# Minibinder design review: a bacterial CRM domain

The target is a bacterial protein containing a CRM domain, a small fold associated with RNA binding.

Target sequence: MTGKQKRHLRTMAHTLKPVVNLGKHGLSSETKNEIDTQLLEHELIKLKVLDSCPISKKECADLLKQENSLEVVQIIGKTLTLYCPHPEEPKIELPSA

The site spans helices and neighboring loops. One helix presents Asp36, Leu40 and Glu41, a loop runs from Glu67 to Leu70, and another runs from Cys84 to Glu89. The surface mixes acidic side chains with hydrophobic patches.

The binder has 81 residues and starts as: SEDDDPNETPRERAIRRLRKEANGHFFLIRLLVLVMKRKVKKMIAEGKSGEEIAEAVREILEQMEEHLKKAIEYIKEMAAQ

Backbone model:
């Protein structure tokens, strides 16, 4: 993904609210399943890393990138912005490279 | 990021990159399972026949199989490192 495409996604994500909170259980199986569901539904989502989360937002981002075909578009404050196009019918149009 | 590990050997980097590619295909298979479950539930609610539902499932399974083939190719390359 190009820097131009990432900037486009960041602009789209500006008004989004977090749809998943990472709390005391971190990236549990249940939380990972919810992230999958939200990505499938919306393609572009925000996660909030709560103070109770045992791993840092950077560690969360690294684990998510390592285990999935998704992009971490932004890490700011307590928020991770994730992007994954729908596997059959992508909804978000990215600018050309 | 992934290019920031100065102690990583070229072999270790190749394996890491190949593993990430394989994991990406496994992730897409996981999402396609969710797509399949939602589609079956919707088709049952619409009163579709079992044959219609089976055809839709077959189409999604073919997409999953393609991703599985790709993942296996990356796993074979990892083993060859």
């Amino acid at each position: 993904m190009t820097g131009k495409q990432k900037r486009h996604l960041r602009t789209m994500a500006h008004t989004l609210k977090p749809v998943v909170n990472l709390g005391k259980h971190g990236l549990s199986s249940e939380t990972k399943n919810e992230i999958d569901t939200q990505l499938l539904e919306h393609e572009l989502i925000k996660l909030k890393v709560l103070d109770s989360c045992p791993i840092s937002k950077k560690e969360c981002a690294d684990l998510l990138k390592q285990e999935n075909s998704l992009e971490v578009v932004q890490i700011i404050g307590k928020t991770l912005t994730l992007y994954c196009p729908h596997p059959e019918e992508p909804k978000i149009e990215l600018p050309s490279a | 990021s992934e290019d920031d590990d100065p102690n990583e050997t070229p072999r270790e980097r190749a394996i890491r990159r190949l593993r990430k590619e394989a994991n990406g295909h496994f992730f897409l298979i996981r999402l396609l399972v969710l797509v399949m479950k939602r589609k079956v539930k919707k088709m049952i609610a619409e009163g579709k026949s079992g044959e219609e539902i089976a055809e839709a499932v077959r189409e999604i399974l073919e997409q999953m199989e393609e991703h599985l083939k790709k993942a296996i190719e990356y796993i074979k390359e990892m083993a060859a490192q």

Its first helix supplies most of the starting contacts, and its second reaches target Glu88. All structures and binding effects here are computed rather than measured, so they may be mistaken. Every edit is to the binder, and each mutant is built on and compared with the best design so far, initially the starting design.

## 1. Leu31 to Val and Arg38 to Leu

Adding these edits should make binding much weaker. In the first helix, binder Leu31 rests against target Asp36 and Pro87, while Arg38 lies on target Leu40 and forms a salt bridge with Glu41. The mutant has no reliable modelled pose. Valine shortens one side chain and leucine removes the other's charge, but their effects cannot be separated.

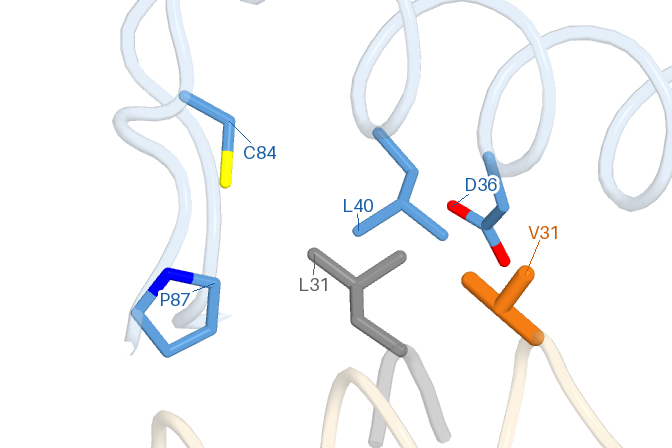
Leu31 to Val near target Asp36, Leu40, Cys84 and Pro87, with the old side chain gray, the new one orange and target residues blue. Only one of the repeated predictions is pictured each time, with dashes for its possible hydrogen bonds; the text goes by what most predictions agree on, which may be fewer bonds.

## 2. Val35 to Thr

With Val35 to Thr, the binder is expected to bind less tightly. The valine, also in the first helix, touches target Leu40, whereas the threonine mutant cannot be placed with confidence. Threonine has nearly the same shape but swaps a methyl for a hydroxyl, probably a poorer partner for a leucine.

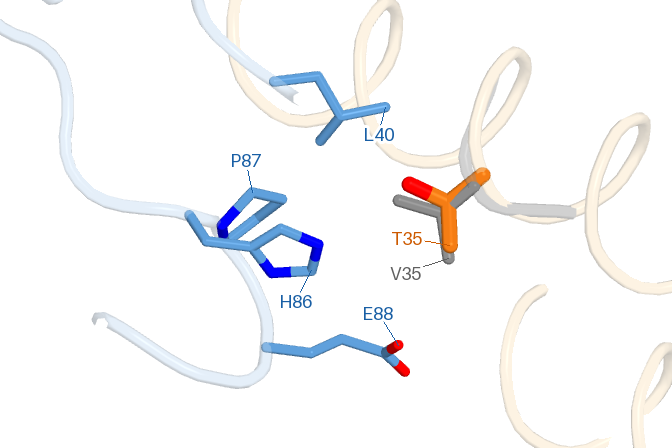
Val35 to Thr, overlaid on the earlier design's pose, with target Leu40, His86, Pro87 and Glu88.

## 3. Leu28 to Asp

The Leu28 to Asp mutant is predicted to be a weaker binder. The leucine only grazes target Ser69, so lost contact explains little, and the mutant's pose is uncertain. Aspartate may be unwelcome near an acidic surface, and it also supports a helix less well than leucine.

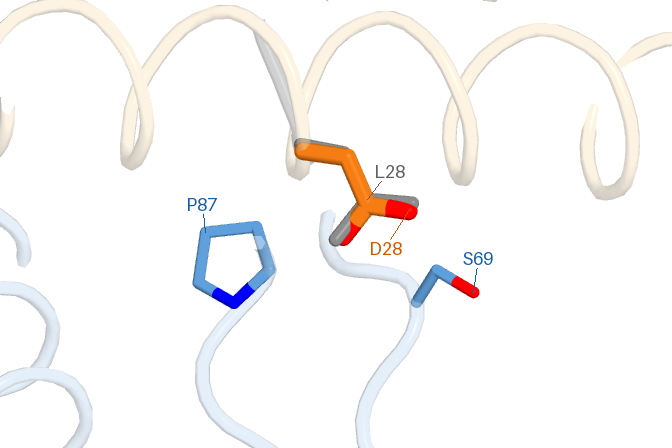
Leu28 to Asp beside target Ser69 and Pro87.

## 4. Leu31 to Gly

This mutant is likely to bind far less avidly than the best design so far. No dependable pose emerges. Glycine removes the side chain that meets target Asp36 and Pro87, which plausibly leaves a gap and loosens the helix.

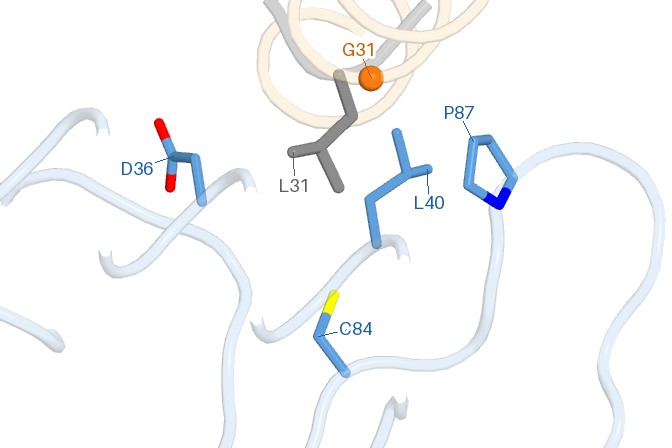
Leu31 to Gly with target Asp36, Leu40, Cys84 and Pro87.

## 5. Asn23 to Lys

Introducing Asn23 to Lys should weaken binding. From the first helix, the asparagine donates a hydrogen bond to the backbone of target Gln66. With lysine, the binder's placement is unresolved. A short amide may fit this spot better than a long, flexible cation, even with target Glu67 nearby.

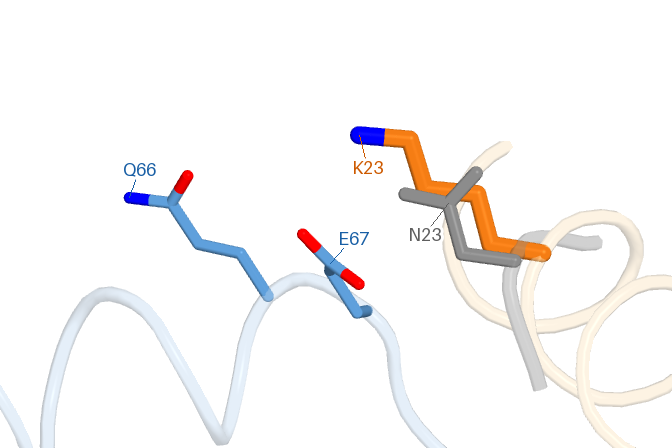
Asn23 to Lys beside target Gln66 and Glu67.

## 6. Leu34 to Tyr

With Leu34 to Tyr, the binder is expected to bind much less tightly. The leucine sits where the first helix meets target Asp36 and Leu40. The mutant yields no trustworthy complex, perhaps because a long, rigid ring cannot fit between the two helices.

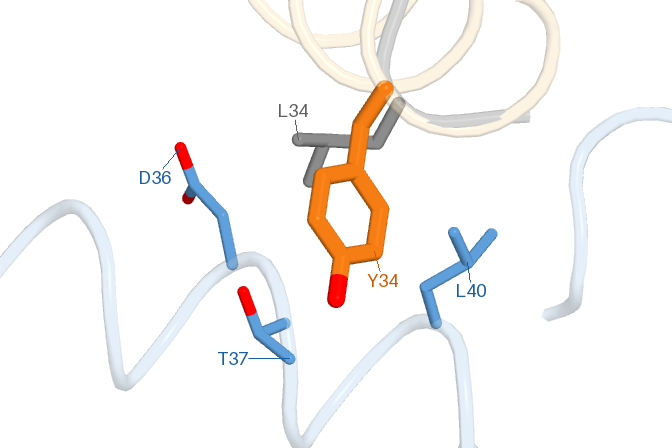
Leu34 to Tyr, superimposed on the earlier design's pose, with target Asp36, Thr37 and Leu40.

## 7. Lys20 to Arg and Phe27 to Glu

This double mutant is predicted to be a far weaker binder, and its pose is unclear. Both positions lie in the first helix, where Lys20 brushes target Lys65 and Phe27 covers target Asn68, Ser69 and Cys84. Replacing a hydrophobic ring with a carboxylate near acidic residues looks costly, though neither edit is tested alone.

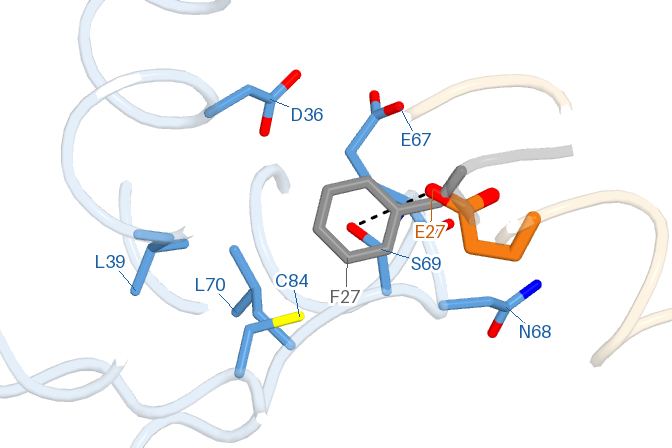
Phe27 to Glu among target Asp36, Leu39, Glu67 to Leu70, and Cys84.

## 8. Leu31 to Lys

The Leu31 to Lys mutant is likely to bind far less avidly. The leucine's contacts with target Asp36 and Pro87 give way to an uncertain pose. Lysine could in principle pair with the aspartate, but the result suggests that this position needs nonpolar packing more than a complementary charge.

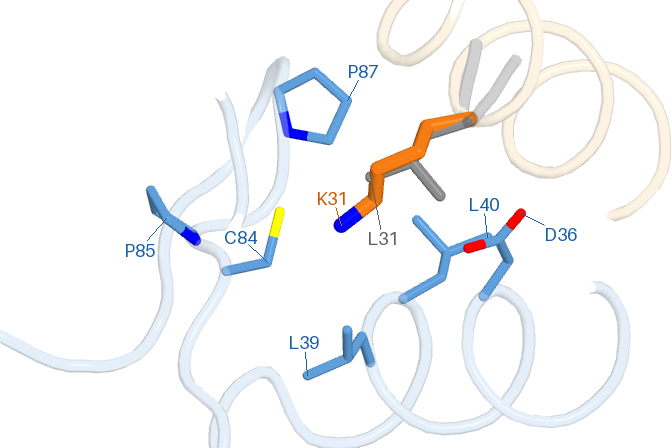
Lys in place of Leu31, with target Asp36, Leu39, Leu40, Cys84, Pro85 and Pro87.

## 9. Gly24 to His

Adding Gly24 to His should make binding weaker. The glycine, in the first helix, lightly touches target Asn68 and Ser69, and the mutant does not dock convincingly. Having no side chain may let the helix approach this loop more closely than an imidazole ring allows.

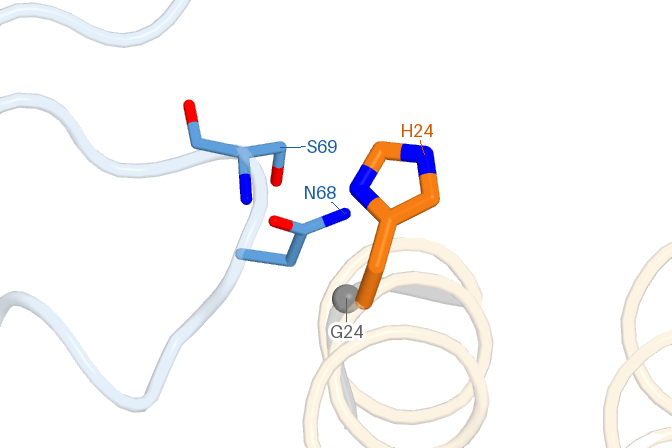
Gly24 to His next to target Asn68 and Ser69.

## 10. Leu31 to Phe

With Leu31 to Phe, the binder is expected to bind much less tightly, and no credible pose is found. Phenylalanine keeps the position hydrophobic but is bulkier and flatter. Together with the glycine and lysine results, this suggests that the space between target Asp36 and Pro87 selects for leucine's shape as well as its chemistry.

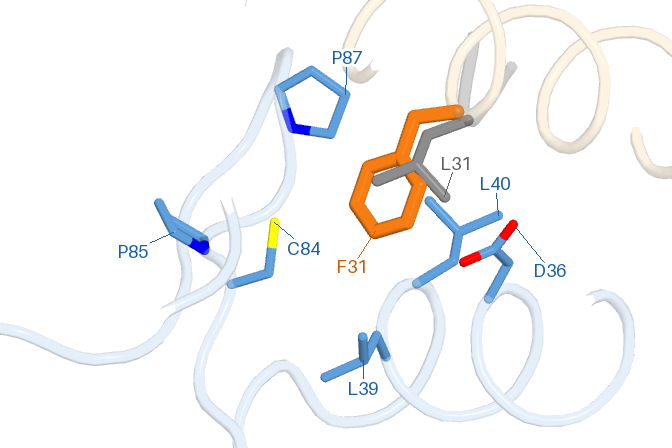
Leu31 to Phe among target Asp36, Leu39, Leu40, Cys84, Pro85 and Pro87.

## 11. Glu21 to Ala and Val35 to Tyr

This double mutant is predicted to be a stronger binder. Where Val35 touches only target Leu40, tyrosine keeps that contact, extends to His86, Glu88 and Glu89, and forms a hydrogen bond with Glu89. Unlike threonine, it offers a broad nonpolar face and carries its hydroxyl out to a polar partner.

Binder position 21, in the first helix, has no persistent target contact with either residue. Alanine could still help by stabilizing the helix or removing negative charge, so the gain belongs to the pair. Both edits are carried forward.

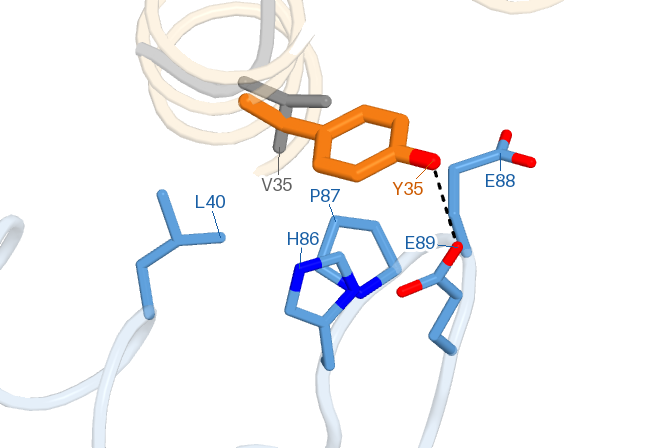
Val35 to Tyr with target Leu40 and His86 to Glu89.

## 12. Leu34 to Pro and Arg38 to Lys

This mutant is likely to bind far less avidly than the best design so far. In that design, Leu34 contacts target Asp36, and Arg38 still engages target Leu40 and Glu41. The mutant's position on the target is indeterminate. Proline tends to disrupt a helix, and lysine keeps the charge but lacks arginine's broad guanidinium group, so either could contribute.

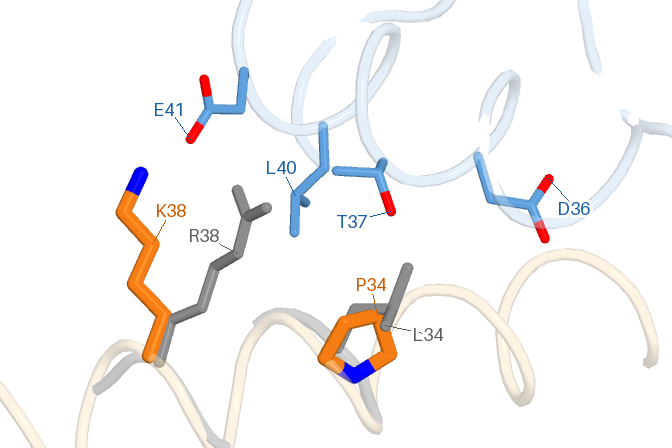
Leu34 to Pro and Arg38 to Lys, overlaid on the earlier design's pose, with target Asp36, Thr37, Leu40 and Glu41.

## 13. Asn23 to Arg

Introducing Asn23 to Arg should weaken binding. Asn23 now rests against target Glu67, whereas arginine makes only glancing contact with Gln66 and Glu67 and forms no salt bridge. As with lysine, a long cation seems a poor substitute for the compact amide.

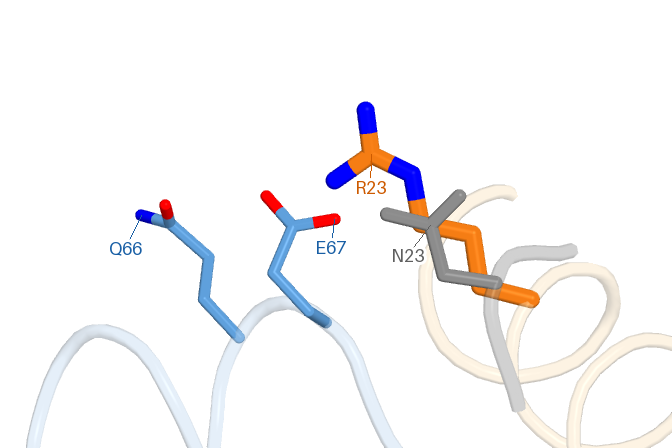
Asn23 to Arg beside target Gln66 and Glu67.

## 14. Asn23 to Arg and Arg30 to Lys

With these edits, the binder is expected to bind less tightly. Arg23 trades the asparagine's contact with target Glu67 for a hydrogen bond to Gln66. In the first helix, Arg30 lies against target Asp36, forms a salt bridge with it and donates a hydrogen bond to Asn68. Lys30 keeps only the salt bridge.

Elsewhere, binder Lys20 gains packing and a backbone hydrogen bond with target Asn68, and Gly24 gains a backbone hydrogen bond with target Ser69. Binder Phe27 loses its packing against target Asn68, as does Tyr35 against target Glu89. Since Arg23 alone is also unfavorable, the decline cannot be assigned to Lys30.

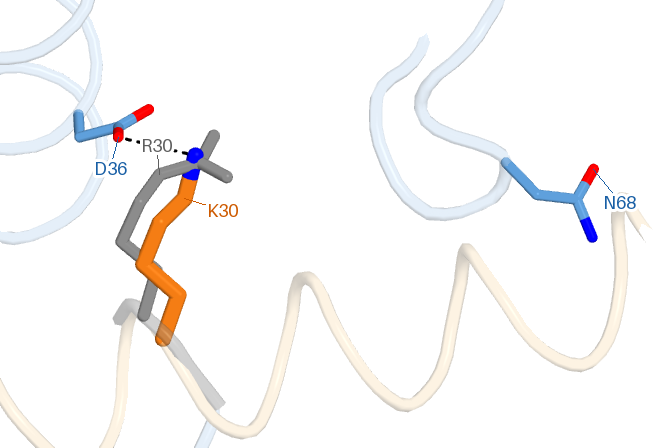
Arg30 to Lys with target Asp36 and Asn68.

## 15. Gly24 to Glu

The Gly24 to Glu mutant is predicted to be a weaker binder. Glutamate presses against target Ser69, where glycine only skims Asn68 and Ser69, so the added contact does not explain the result. Like histidine, it may hold the helix away from the loop, and it also brings negative charge to an acidic site.

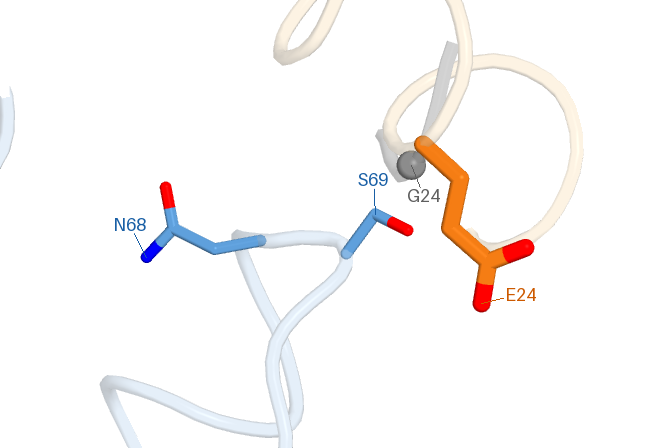
Gly24 to Glu next to target Asn68 and Ser69.

## 16. Arg30 to Tyr

This mutant is likely to bind far less avidly, and its modelled pose is unreliable. Arginine links target Asp36 and Asn68 through a salt bridge and a hydrogen bond. Tyrosine cannot supply the charge, which probably matters beside the aspartate, and its rigid ring may also fit poorly.

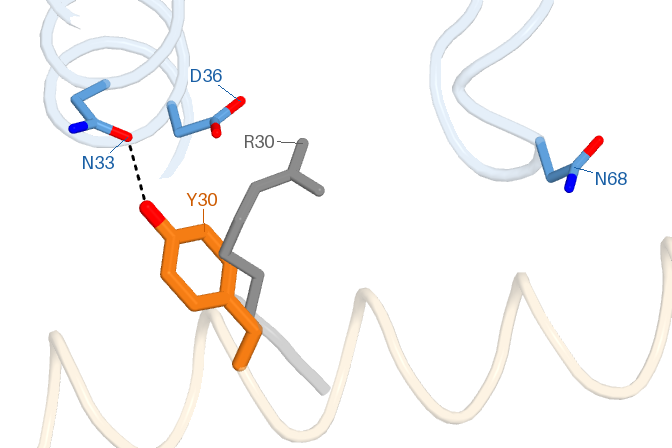
Arg30 to Tyr with target Asn33, Asp36 and Asn68.

## 17. Gln63 to Lys

Adding Gln63 to Lys should make binding tighter. From the second helix, glutamine forms a hydrogen bond with target Glu88. Lysine lies against the same glutamate and forms a salt bridge. The gain plausibly comes from giving an existing acidic partner an opposite charge within easy reach. Lys63 joins Ala21 and Tyr35 in the best design so far.

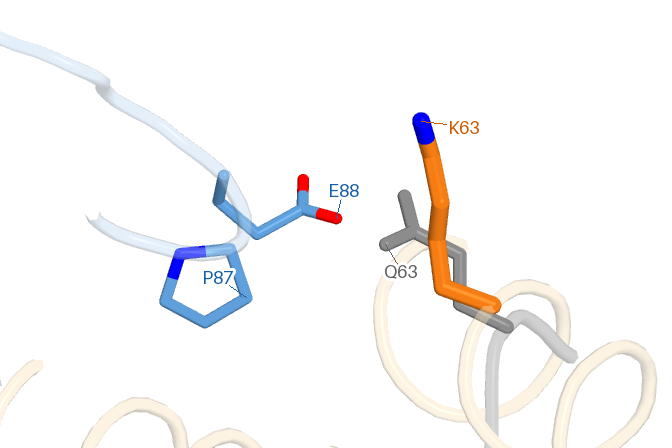
Gln63 to Lys near target Pro87 and Glu88.

## 18. Phe27 to Trp

With Phe27 to Trp, the binder is expected to bind much less tightly. Tryptophan retains the phenylalanine's contacts with target Asn68, Ser69 and Cys84, adds Asp36, Leu39 and Leu70, and forms hydrogen bonds with Asp36 and Asn68.

Other parts of the interface suffer, however. Binder Arg30 no longer packs against target Asp36, Leu31 leaves target Pro87, and Lys63 loses its salt bridge to target Glu88. The larger ring appears to win local contacts by unseating the rest of the binder.

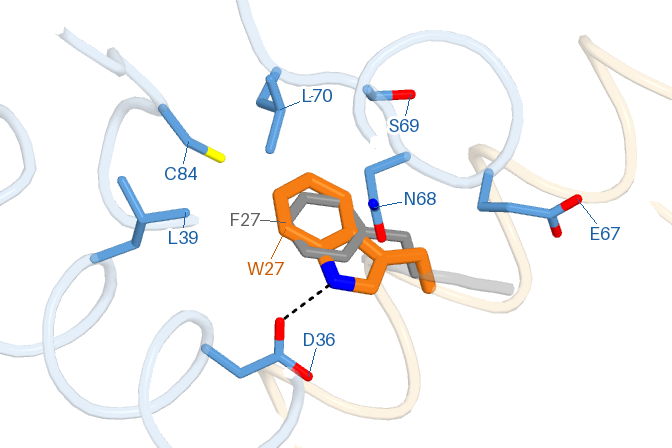
Phe27 to Trp among target Asp36, Leu39, Glu67 to Leu70, and Cys84.

## 19. Phe27 to Leu

The Phe27 to Leu mutant is predicted to be a much stronger binder. Leucine keeps the contact with target Ser69 and exchanges Asn68 and Cys84 for Glu67 and Leu70. Binder Lys20 gains a backbone-to-backbone hydrogen bond with target Asn68, and the Gly24 backbone gains one with target Ser69. Binder Arg30 gives up its packing against target Asp36 and its hydrogen bond to Asn68, but adds a salt bridge to Glu67.

A smaller side chain that remains hydrophobic seems to let the helix settle against the loop. This reading also fits the results with bulky tryptophan and, less directly, charged glutamate. Leu27 is kept.

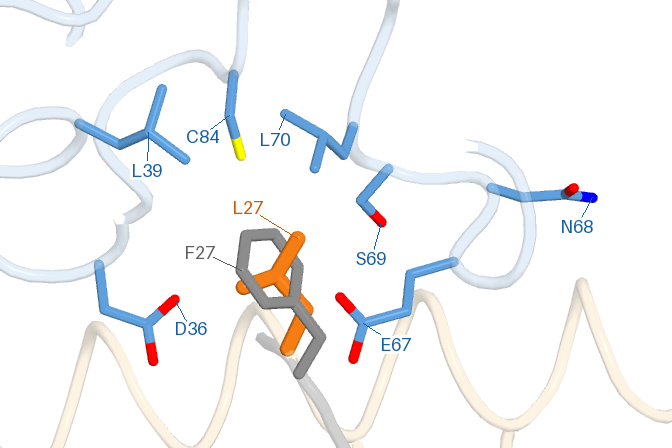
Phe27 to Leu among target Asp36, Leu39, Glu67 to Leu70, and Cys84.

## The final design

The best design overall carries Glu21 to Ala, Phe27 to Leu, Val35 to Tyr and Gln63 to Lys. It is predicted to bind far better than the starting design, and its interface is modelled with confidence.

Final sequence: SEDDDPNETPRERAIRRLRKAANGHFLLIRLLVLYMKRKVKKMIAEGKSGEEIAEAVREILEKMEEHLKKAIEYIKEMAAQ

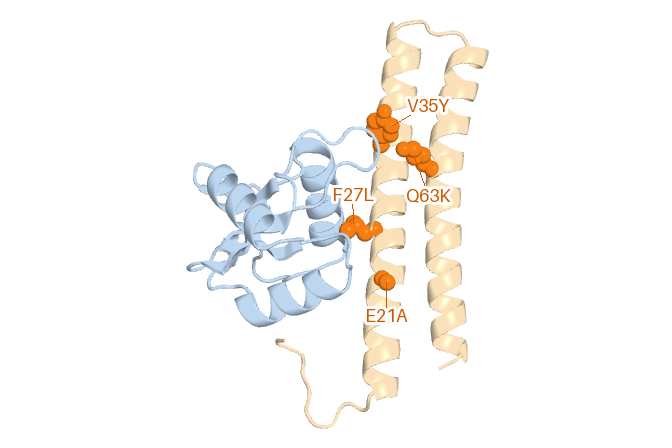
The whole final complex, with the target pale blue, the binder pale orange and the side chains that differ from the start as orange spheres.

## What this target wants from a binder

The predictions favor a helix with closely fitted hydrophobic side chains. Binder Leu27 suits target Glu67, Ser69 and Leu70, while Leu31 fits among target Asp36, Leu40 and Pro87. Leucines at binder positions 28, 32 and 34 meet target Ser69, Pro87 and Asp36, respectively. Position 35 has room for a tyrosine reaching from target Leu40 to Glu89, although its benefit is seen only alongside Ala21.

Positive charge is favored where it reaches a carboxylate: binder Arg30 with target Asp36 and Glu67, Arg38 with Glu41, and Lys63 with Glu88. Near the target's Gln66 to Ser69 stretch, the models prefer compact Asn23 and Gly24 on the binder, with backbone hydrogen bonds from Lys20 and Gly24.

The predictions argue against long cations at binder position 23, bulk at 24, tryptophan at 27, aspartate at 28, tyrosine at 30 or 34, threonine at 35, and glycine, lysine or phenylalanine at 31. Binder Glu2 and Asp3 remain close to target Asp62, a possible repulsion that no mutant tests. Overall, the favored side chains are those that fit their own spot while leaving the rest of the interface seated.